# Substitutions in a nanobody modelled against CymR

The starting design was a 115-residue nanobody (VHH) modelled against a surface of loops and strands on CymR, an HTH-type transcriptional regulator from Planctomycetia. All structures and effects described here were computed, and none was measured experimentally. Numbering is sequential along each chain.

Target sequence: MQIPARVHYACLAMLDLASQAGAGKPVALREITQRHGIPQPFLVQILQQLKAAGWVTSTRGAQGGYSLLVRPEQLSLLDIAQQIGCGDSGCGGGDDDTPEARVLRGVWEQASEAFREALAQTRLSDLAERCSEPSETMFYI

Starting nanobody: QVQLVESGGALVQPGGSLRLSCAASGFTVSGRTARWYRQAPGKEREWVAGMDSLNDKTSYEDSVKGRFTISRDDARNTVYLQMNSLKPEDTAVYYCNVLDGEEYWGQGTQVTVSS

Structure prediction before any mutation:
């Protein structure tokens, strides 16, 4: 199962705002593109979608940029995936009258539910906290 | 109902000090991103200072760094902006801003720095 690039970049942008918006300063679009290597045309579109969802806000001016509008503990990865995804592309097509097709669809539905549950349990705040943890370091040398 | 009310704006002489207050009702400021903005006559509203929701880190626009201090009193549910060494260019309406699922703004308080 693949995470669409668009969903991955949206989660990175939201995580960046949750982590790097430290001290309440708006985060410039260029800072996000440079930190994560996100293509600027993608990031612009993604941020517009996140703003339309009411999850980010923007400020104009030389000290302008984007800020996280929601609290990070209020959003899951599933929320972001559902907002940014173009809906369910669906597995397979065709008629589902056959016993074999019903059995397979049941397996795919079960797998899809497990996937959604995993994303629903992952809060943006949990990820932001994990990113701020000190690593075991070679700095003692 | 959610409300932010700024107070403490005044006329002061250059080099003076003021403390602005932003009292919140209907929600708590603890654990939220709090910010101060200002708008001088004929200009766009600009970010001045901010305080992080997670660890109370603070940041400041370059022209106020070292002169202004943002702080929070959770017991009074109030955000402050201590402004020292005020200059005529600090003259503006100052707005409190809090992010909590929505963007909340106060109505502003006027600060005038003039000899």
């Amino acid at each position: 199962m693949q995470i669409p690039a668009r969903v991955h970049y949206a989660c990175l942008a939201m995580l960046d705002l949750a982590s790097q918006a430290g001290a309440g300063k708006p985060v410039a679009l260029r800072e996000i593109t440079q930190r994560h290597g996100i293509p600027q045309p993608f990031l612009v579109q993604i941020l517009q979608q996140l703003k339309a969802a009411g999850w980010v806000t923007s400020t104009r001016g030389a000290q302008g940029g984007y800020s996280l509008l929601v609290r990070p503990e209020q959003l899951s990865l599933l929320d972001i995936a559902q907002q940014i995804g173009c809906g369910d592309s669906g597995c397979g097509g065709g008629d589902d009258d056959t016993p074999e097709a019903r059995v397979l669809r049941g397996v795919w539905e079960q797998a899809s539910e497990a996937f959604r549950e995993a994303l629903a349990q992952t809060r943006l705040s949990d990820l932001a906290e994990r990113c701020s943890e000190p690593s075991e370091t070679m700095f003692y040398i | 109902q959610v409300q932010l009310v700024e107070s403490g704006g005044a006329l002061v002489q250059p080099g003076g000090s003021l403390r602005l207050s932003c009292a919140a009702s209907g929600f708590t400021v603890s654990g939220r991103t709090a910010r101060w903005y200002r708008q001088a006559p004929g200009k766009e509203r600009e970010w001045v200072a901010g305080m992080d929701s997670l660890n109370d880190k603070t940041s400041y626009e370059d022209s106020v760094k070292g002169r202004f201090t943002i702080s929070r009193d959770d017991a009074r549910n109030t955000v402050y902006l201590q402004m020292n060494s005020l200059k005529p260019e600090d003259t503006a309406v100052y707005y409190c801003n809090v992010l909590d699922g929505e963007e909340y703004w106060g109505q502003g308080t006027q600060v005038t720095v003039s000899s």

The nanobody's CDR2 residues D52, K57 and S59, together with CDR1 R35 and framework W47, met the target's G22–P26 loop. R35 also hydrogen-bonded to target S67. From CDR3, E103 hydrogen-bonded to target T57, G101 to the backbone of target L69, and D100 formed a salt bridge with target R71, which also lay near CDR1 R32. Framework Y37, E44 and E61 reached target T59, R60 and Q63, respectively.

Each design was compared with the baseline, the best design up to that point. All substitutions were in the nanobody.

1. G101→L with E102→R, both in CDR3, was expected to reduce affinity sharply. G101 had made a backbone hydrogen bond to target L69, which E102 only grazed, and the new design could not be placed reliably. Leucine may have disfavored a turn that glycine allows, although the charge reversal could also have been responsible.

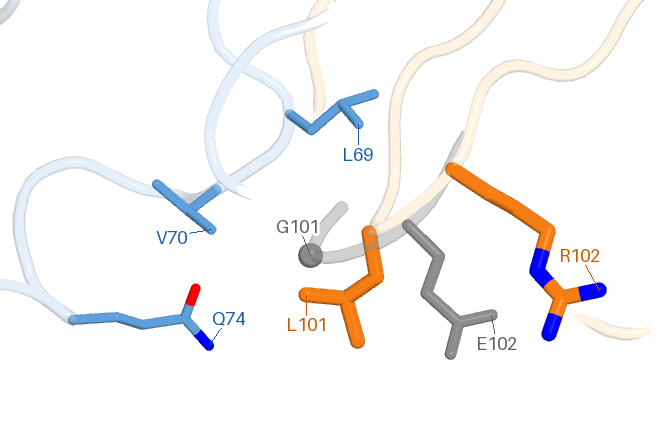
G101→L and E102→R near target L69, V70 and Q74, with old side chains gray, new ones orange and target residues blue. In every panel, a dashed line is a polar contact in that particular model; the discussion ignores those that don't recur across predictions.

2. The CDR2 substitution L54→K was expected to enhance affinity. Neither leucine nor lysine touched the target consistently, so the contacts did not explain the gain. Lysine generally suits an exposed position better than leucine does. This design became the baseline.

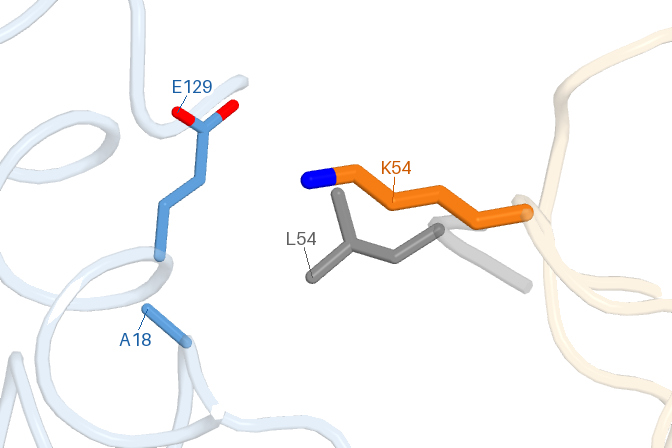
L54→K with target A18 and E129.

3. Combining R32→K in CDR1 with E102→Y in CDR3 was expected to reduce affinity greatly. No dependable binding mode emerged. Lysine retained the positive charge that had faced target R71, while tyrosine replaced an acid at the margin of target L69 with a bulky ring. Their effects could not be separated.

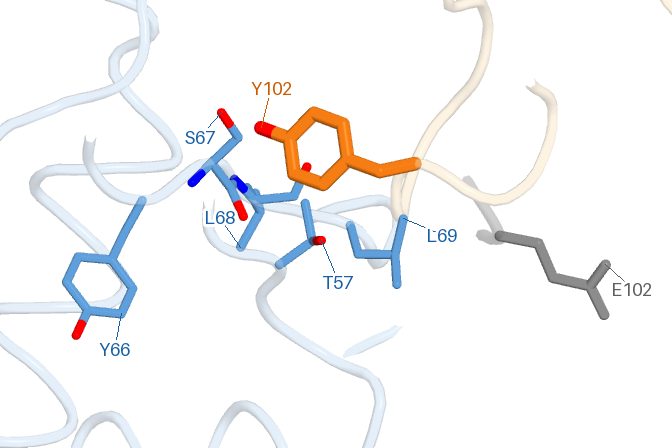
E102→Y laid onto the earlier design's pose, near target T57, S67, L68 and L69.

4. For G50→R with S53→N, both in CDR2, a large reduction in affinity was expected. G50 had lightly touched target A23 and G24, whereas S53 had no regular partner. The model could not settle on a placement, possibly because arginine needed room that the target loop occupied.

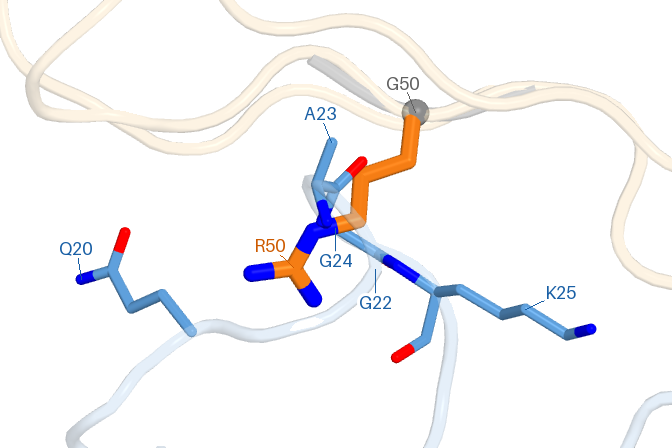
G50→R laid onto the earlier design's pose, beside target G22, A23, G24 and K25.

5. G101→S with E102→R was expected to reduce affinity steeply. As in design 1, the pose became uncertain, so a much smaller side chain at 101 did not rescue the contact with target L69. Both designs removed the glycine and introduced R102, leaving either explanation open.

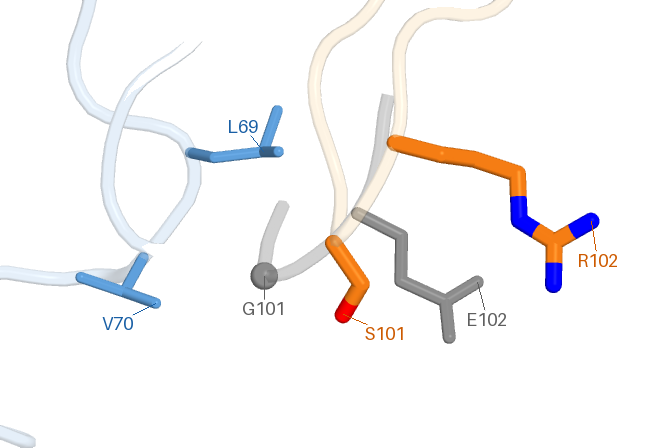
G101→S and E102→R beside target L69 and V70.

6. D52→E in CDR2 and D100→P in CDR3 together gave a much lower expected affinity. D52 had rested against target A23, and D100 had paired with target R71. Glutamate lengthened the first side chain, while proline removed the second's charge and constrained the backbone. The resulting complex was too uncertain to assign contacts.

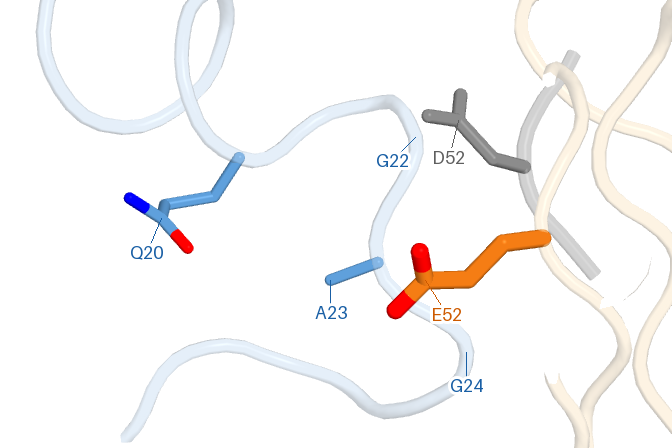
D52→E near target Q20, G22, A23 and G24.

7. The pair T33→A in CDR1 and D52→T was expected to reduce affinity considerably. T33 had brushed target G24, next to where D52 met target A23, and no reliable pose remained. Shrinking one residue and making the other branched and neutral may have spoiled the fit to this loop.

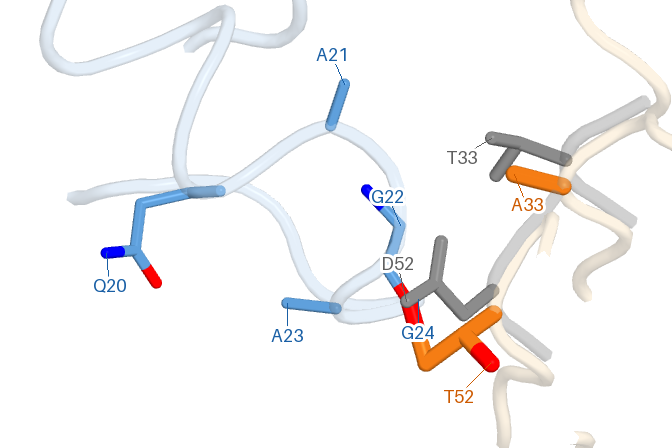
T33→A and D52→T along the target's Q20–G24 segment.

8. A large drop in expected affinity followed K54→R with D100→L. Position 54 kept its charge and had lacked a steady partner, whereas leucine could not reproduce the salt bridge from D100 to target R71. That loss was a plausible cause, but the design had no trustworthy pose in which to check it.

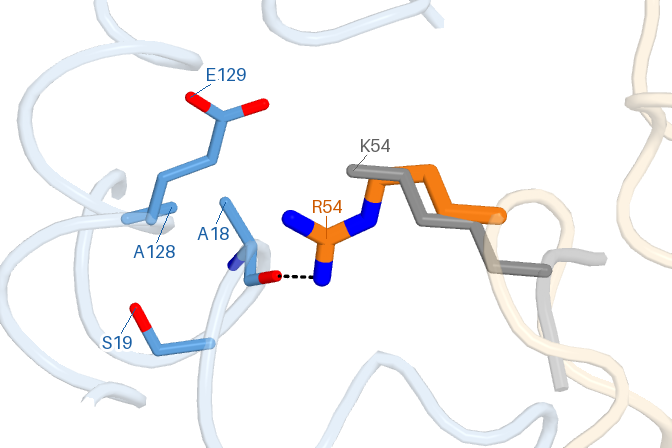
K54→R with target A18, S19, A128 and E129.

9. S53→E with K54→D was expected to reduce affinity severely. Neither original residue had a lasting target contact, yet the design could no longer be positioned with confidence. The contacts offered no explanation, though the added negative charge in CDR2 may have been unfavorable near acidic target residues such as E129.

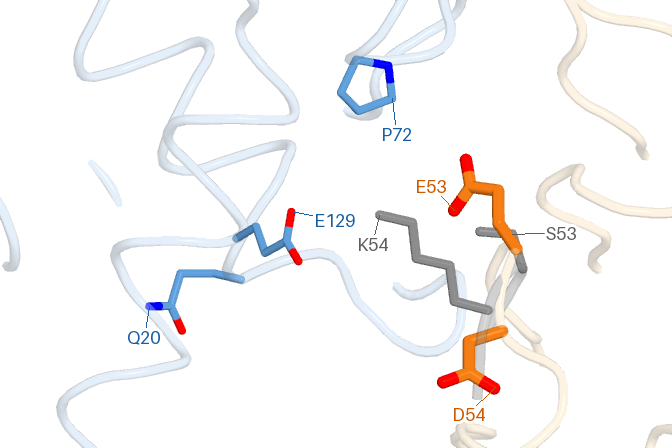
S53→E and K54→D with target Q20, P72 and E129.

10. With R35→H and G101→S, affinity was expected to fall substantially. R35 had lain against target G24 while hydrogen-bonding to target S67, a span that the shorter histidine probably could not cover. The glycine bonded to target L69 was replaced as well, and the placement became unreliable.

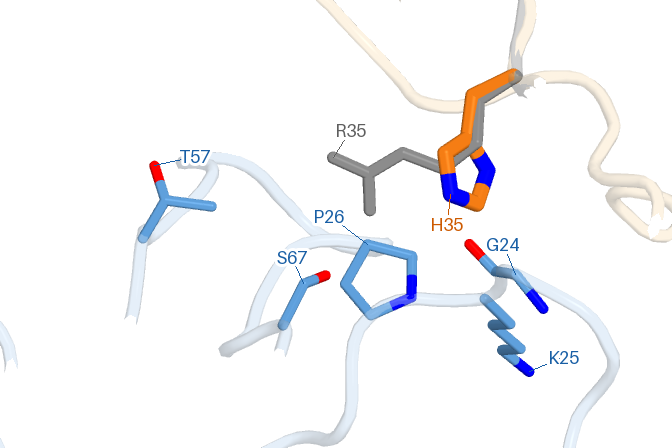
R35→H laid onto the earlier design's pose, near target G24, K25, P26 and S67.

11. R32→E with D100→W was expected to reduce affinity. E32 turned the like-charge approach to target R71 into a salt bridge, but W100 gave up the existing bridge and only skimmed that arginine. Moving the acid from CDR3 to CDR1 apparently did not compensate for losing aspartate or accommodating tryptophan.

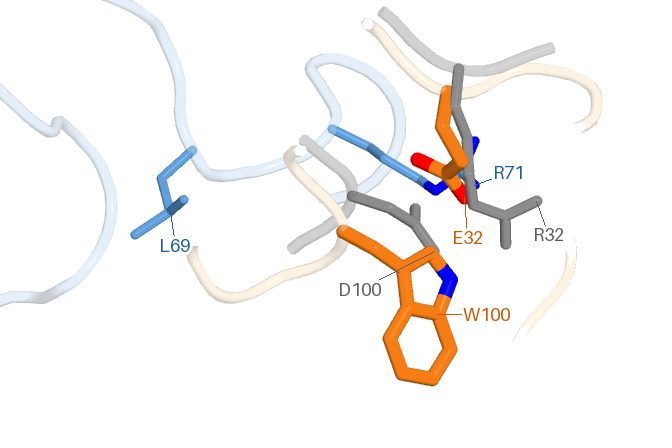
R32→E and D100→W beside target L69 and R71.

12. R35→F with G101→S was expected to reduce affinity markedly. Phenylalanine could not supply the hydrogen bond to target S67, and no convincing pose was found. Because this design shared S101 with designs 5 and 10, the loss could not be attributed to position 35 alone.

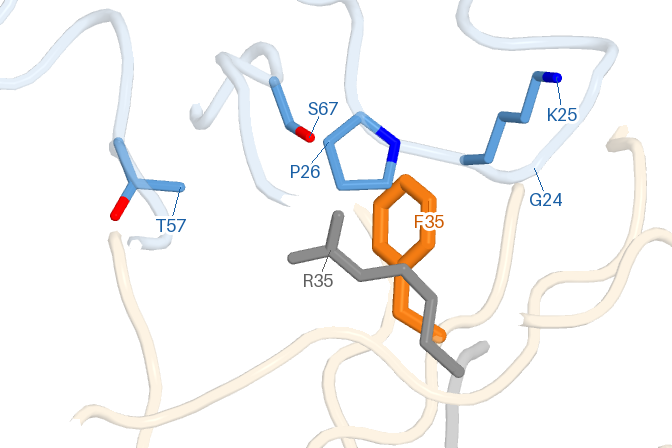
R35→F near target G24, K25, P26, T57 and S67.

13. R32→Y alone was expected to leave affinity essentially unchanged. Tyrosine removed the positive charge near target R71 but made no persistent contact of its own. Relieving that repulsion thus seemed insufficient, and design 2 remained the baseline.

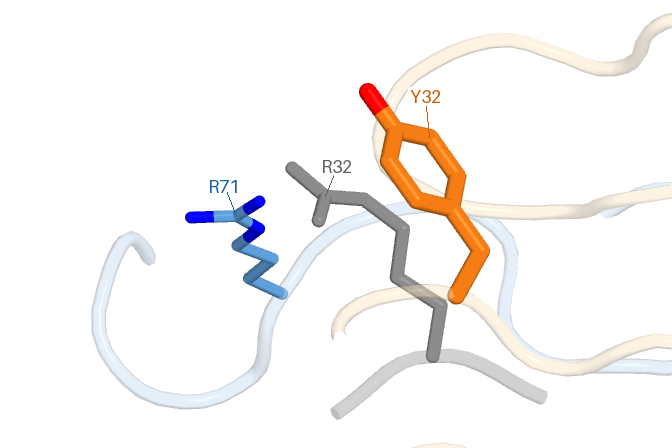
R32→Y beside target R71.

14. R32→Y combined with T33→F was expected to enhance affinity. Where T33 had only grazed target G24, F33 lay against A23 and G24, whose minimal side chains leave room for a flat ring. Y32 now nestled along target L68, L69, V70, R71 and P72. Since Y32 alone had been neutral, F33 appeared to enable this fit, although it was not tried without Y32.

The interface also shifted. Nanobody G31 gained a backbone hydrogen bond to target R71, K54 a salt bridge to target E73, and E44 a contact with target G61. The D100 bridge to target R71 and the E61 contact with target Q63 were lost. Both substitutions entered the baseline.

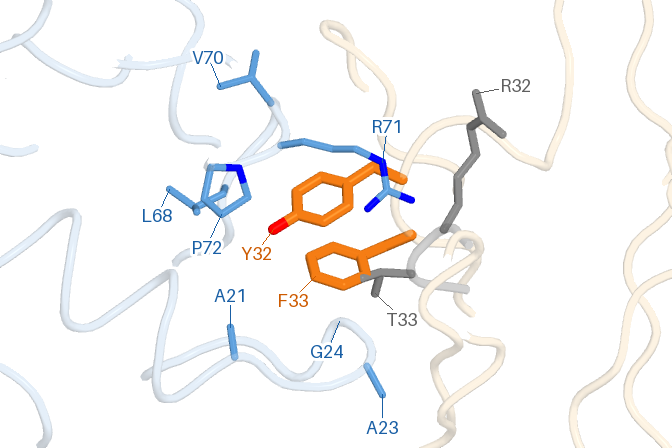
R32→Y and T33→F with target A23, G24, L68, V70, R71 and P72.

15. An enhancement of affinity was expected from S59→G in CDR2 with D100→N. S59 had by now only brushed target G22, A23 and K25, and glycine kept a faint contact with A23. Position 100, already without its salt bridge, grazed target L69 both before and after. Elsewhere, nanobody F33 extended to target A21 and G22 and W47 reached target G24, while L99 left target T57. Removing the serine side chain may have let the target loop settle closer, but neither substitution was tested alone. Both were carried forward.

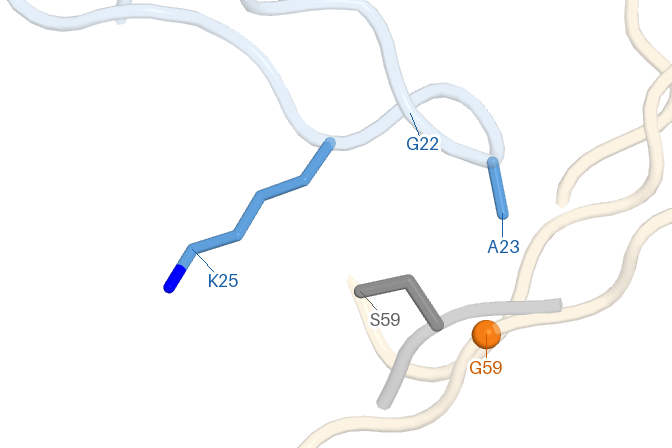
S59→G beside target G22, A23 and K25.

16. Y32→D with F33→Y was expected to reduce affinity heavily. D32 formed a salt bridge with target R71 but lost the rest of tyrosine's contacts along L68–P72. Y33 kept target A23 and G24 but no longer reached A21 or G22, perhaps because of its added hydroxyl. As in design 11, a new bridge from position 32 did not offset the accompanying losses.

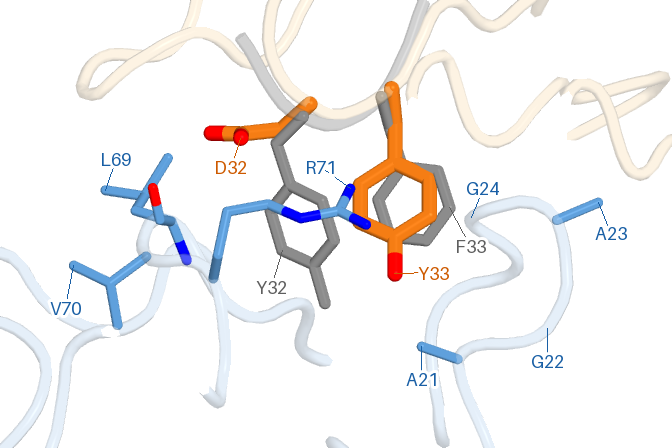
Y32→D and F33→Y with target A21–G24, L69, V70 and R71.

17. The single substitution F33→S was expected to reduce affinity greatly. Of the A21–G24 stretch that phenylalanine had covered, serine only skimmed target G24. Nanobody D52 gained a contact with target G22, but Y32 withdrew from target L68, V70 and P72. This supported the inference that the ring at 33 both covered the loop and helped seat its neighbor.

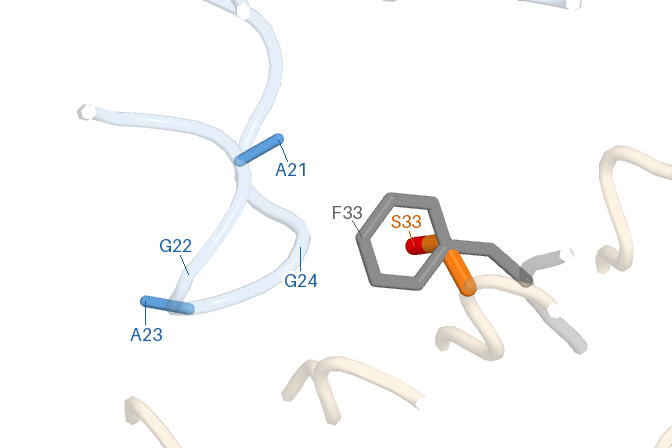
F33→S beside target A21, G22, A23 and G24.

Design 15 was the best overall, carrying R32→Y, T33→F, L54→K, S59→G and D100→N. Its interface was modelled with confidence, and its expected affinity was far above that of the starting design.

Final nanobody: QVQLVESGGALVQPGGSLRLSCAASGFTVSGYFARWYRQAPGKEREWVAGMDSKNDKTGYEDSVKGRFTISRDDARNTVYLQMNSLKPEDTAVYYCNVLNGEEYWGQGTQVTVSS

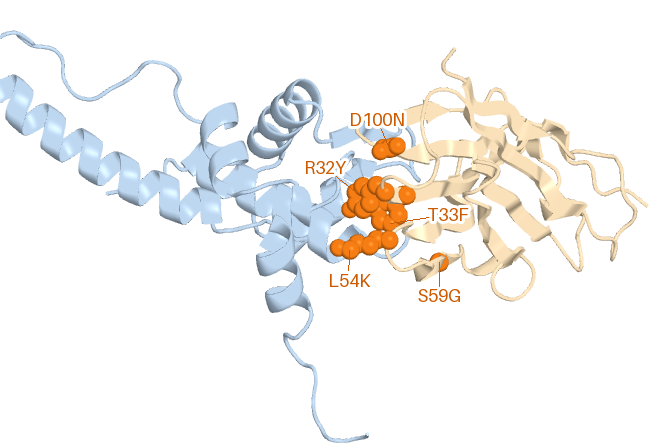
The final complex, with the target pale blue, the nanobody pale orange and side chains that differ from the start as orange spheres.

For this target, the predictions favored adjacent aromatic residues in CDR1: phenylalanine at 33 over the target's A21–G24 loop, and tyrosine at 32 along its L68–P72 segment. In the final model, nanobody R35, W47 and the M51 backbone also hydrogen-bonded to the backbone of target A23 or G24, and small residues at 50 and 59 probably left room for that loop. R35 additionally reached target S67, G101 bonded to the target L69 backbone, and E103 to target T57. Charges were complementary, with nanobody D52 paired to target R71 and K54 to target E73, while framework E44 and E46 met the target's G61–Q63 loop.

The predictions most directly disfavored shrinking F33 to serine. Designs with acids at 32 or at 53 and 54, arginine at 50, or replacements of R35, D52, G101 or E102 also fared worse, although these were all paired substitutions and individual responsibility remained uncertain. At 100, asparagine was accepted once the salt bridge had gone, whereas proline, leucine and tryptophan appeared only in poorer designs made while it was present. Overall, the predictions favored broad aromatic contact with both target segments over an added salt bridge from position 32 to target R71.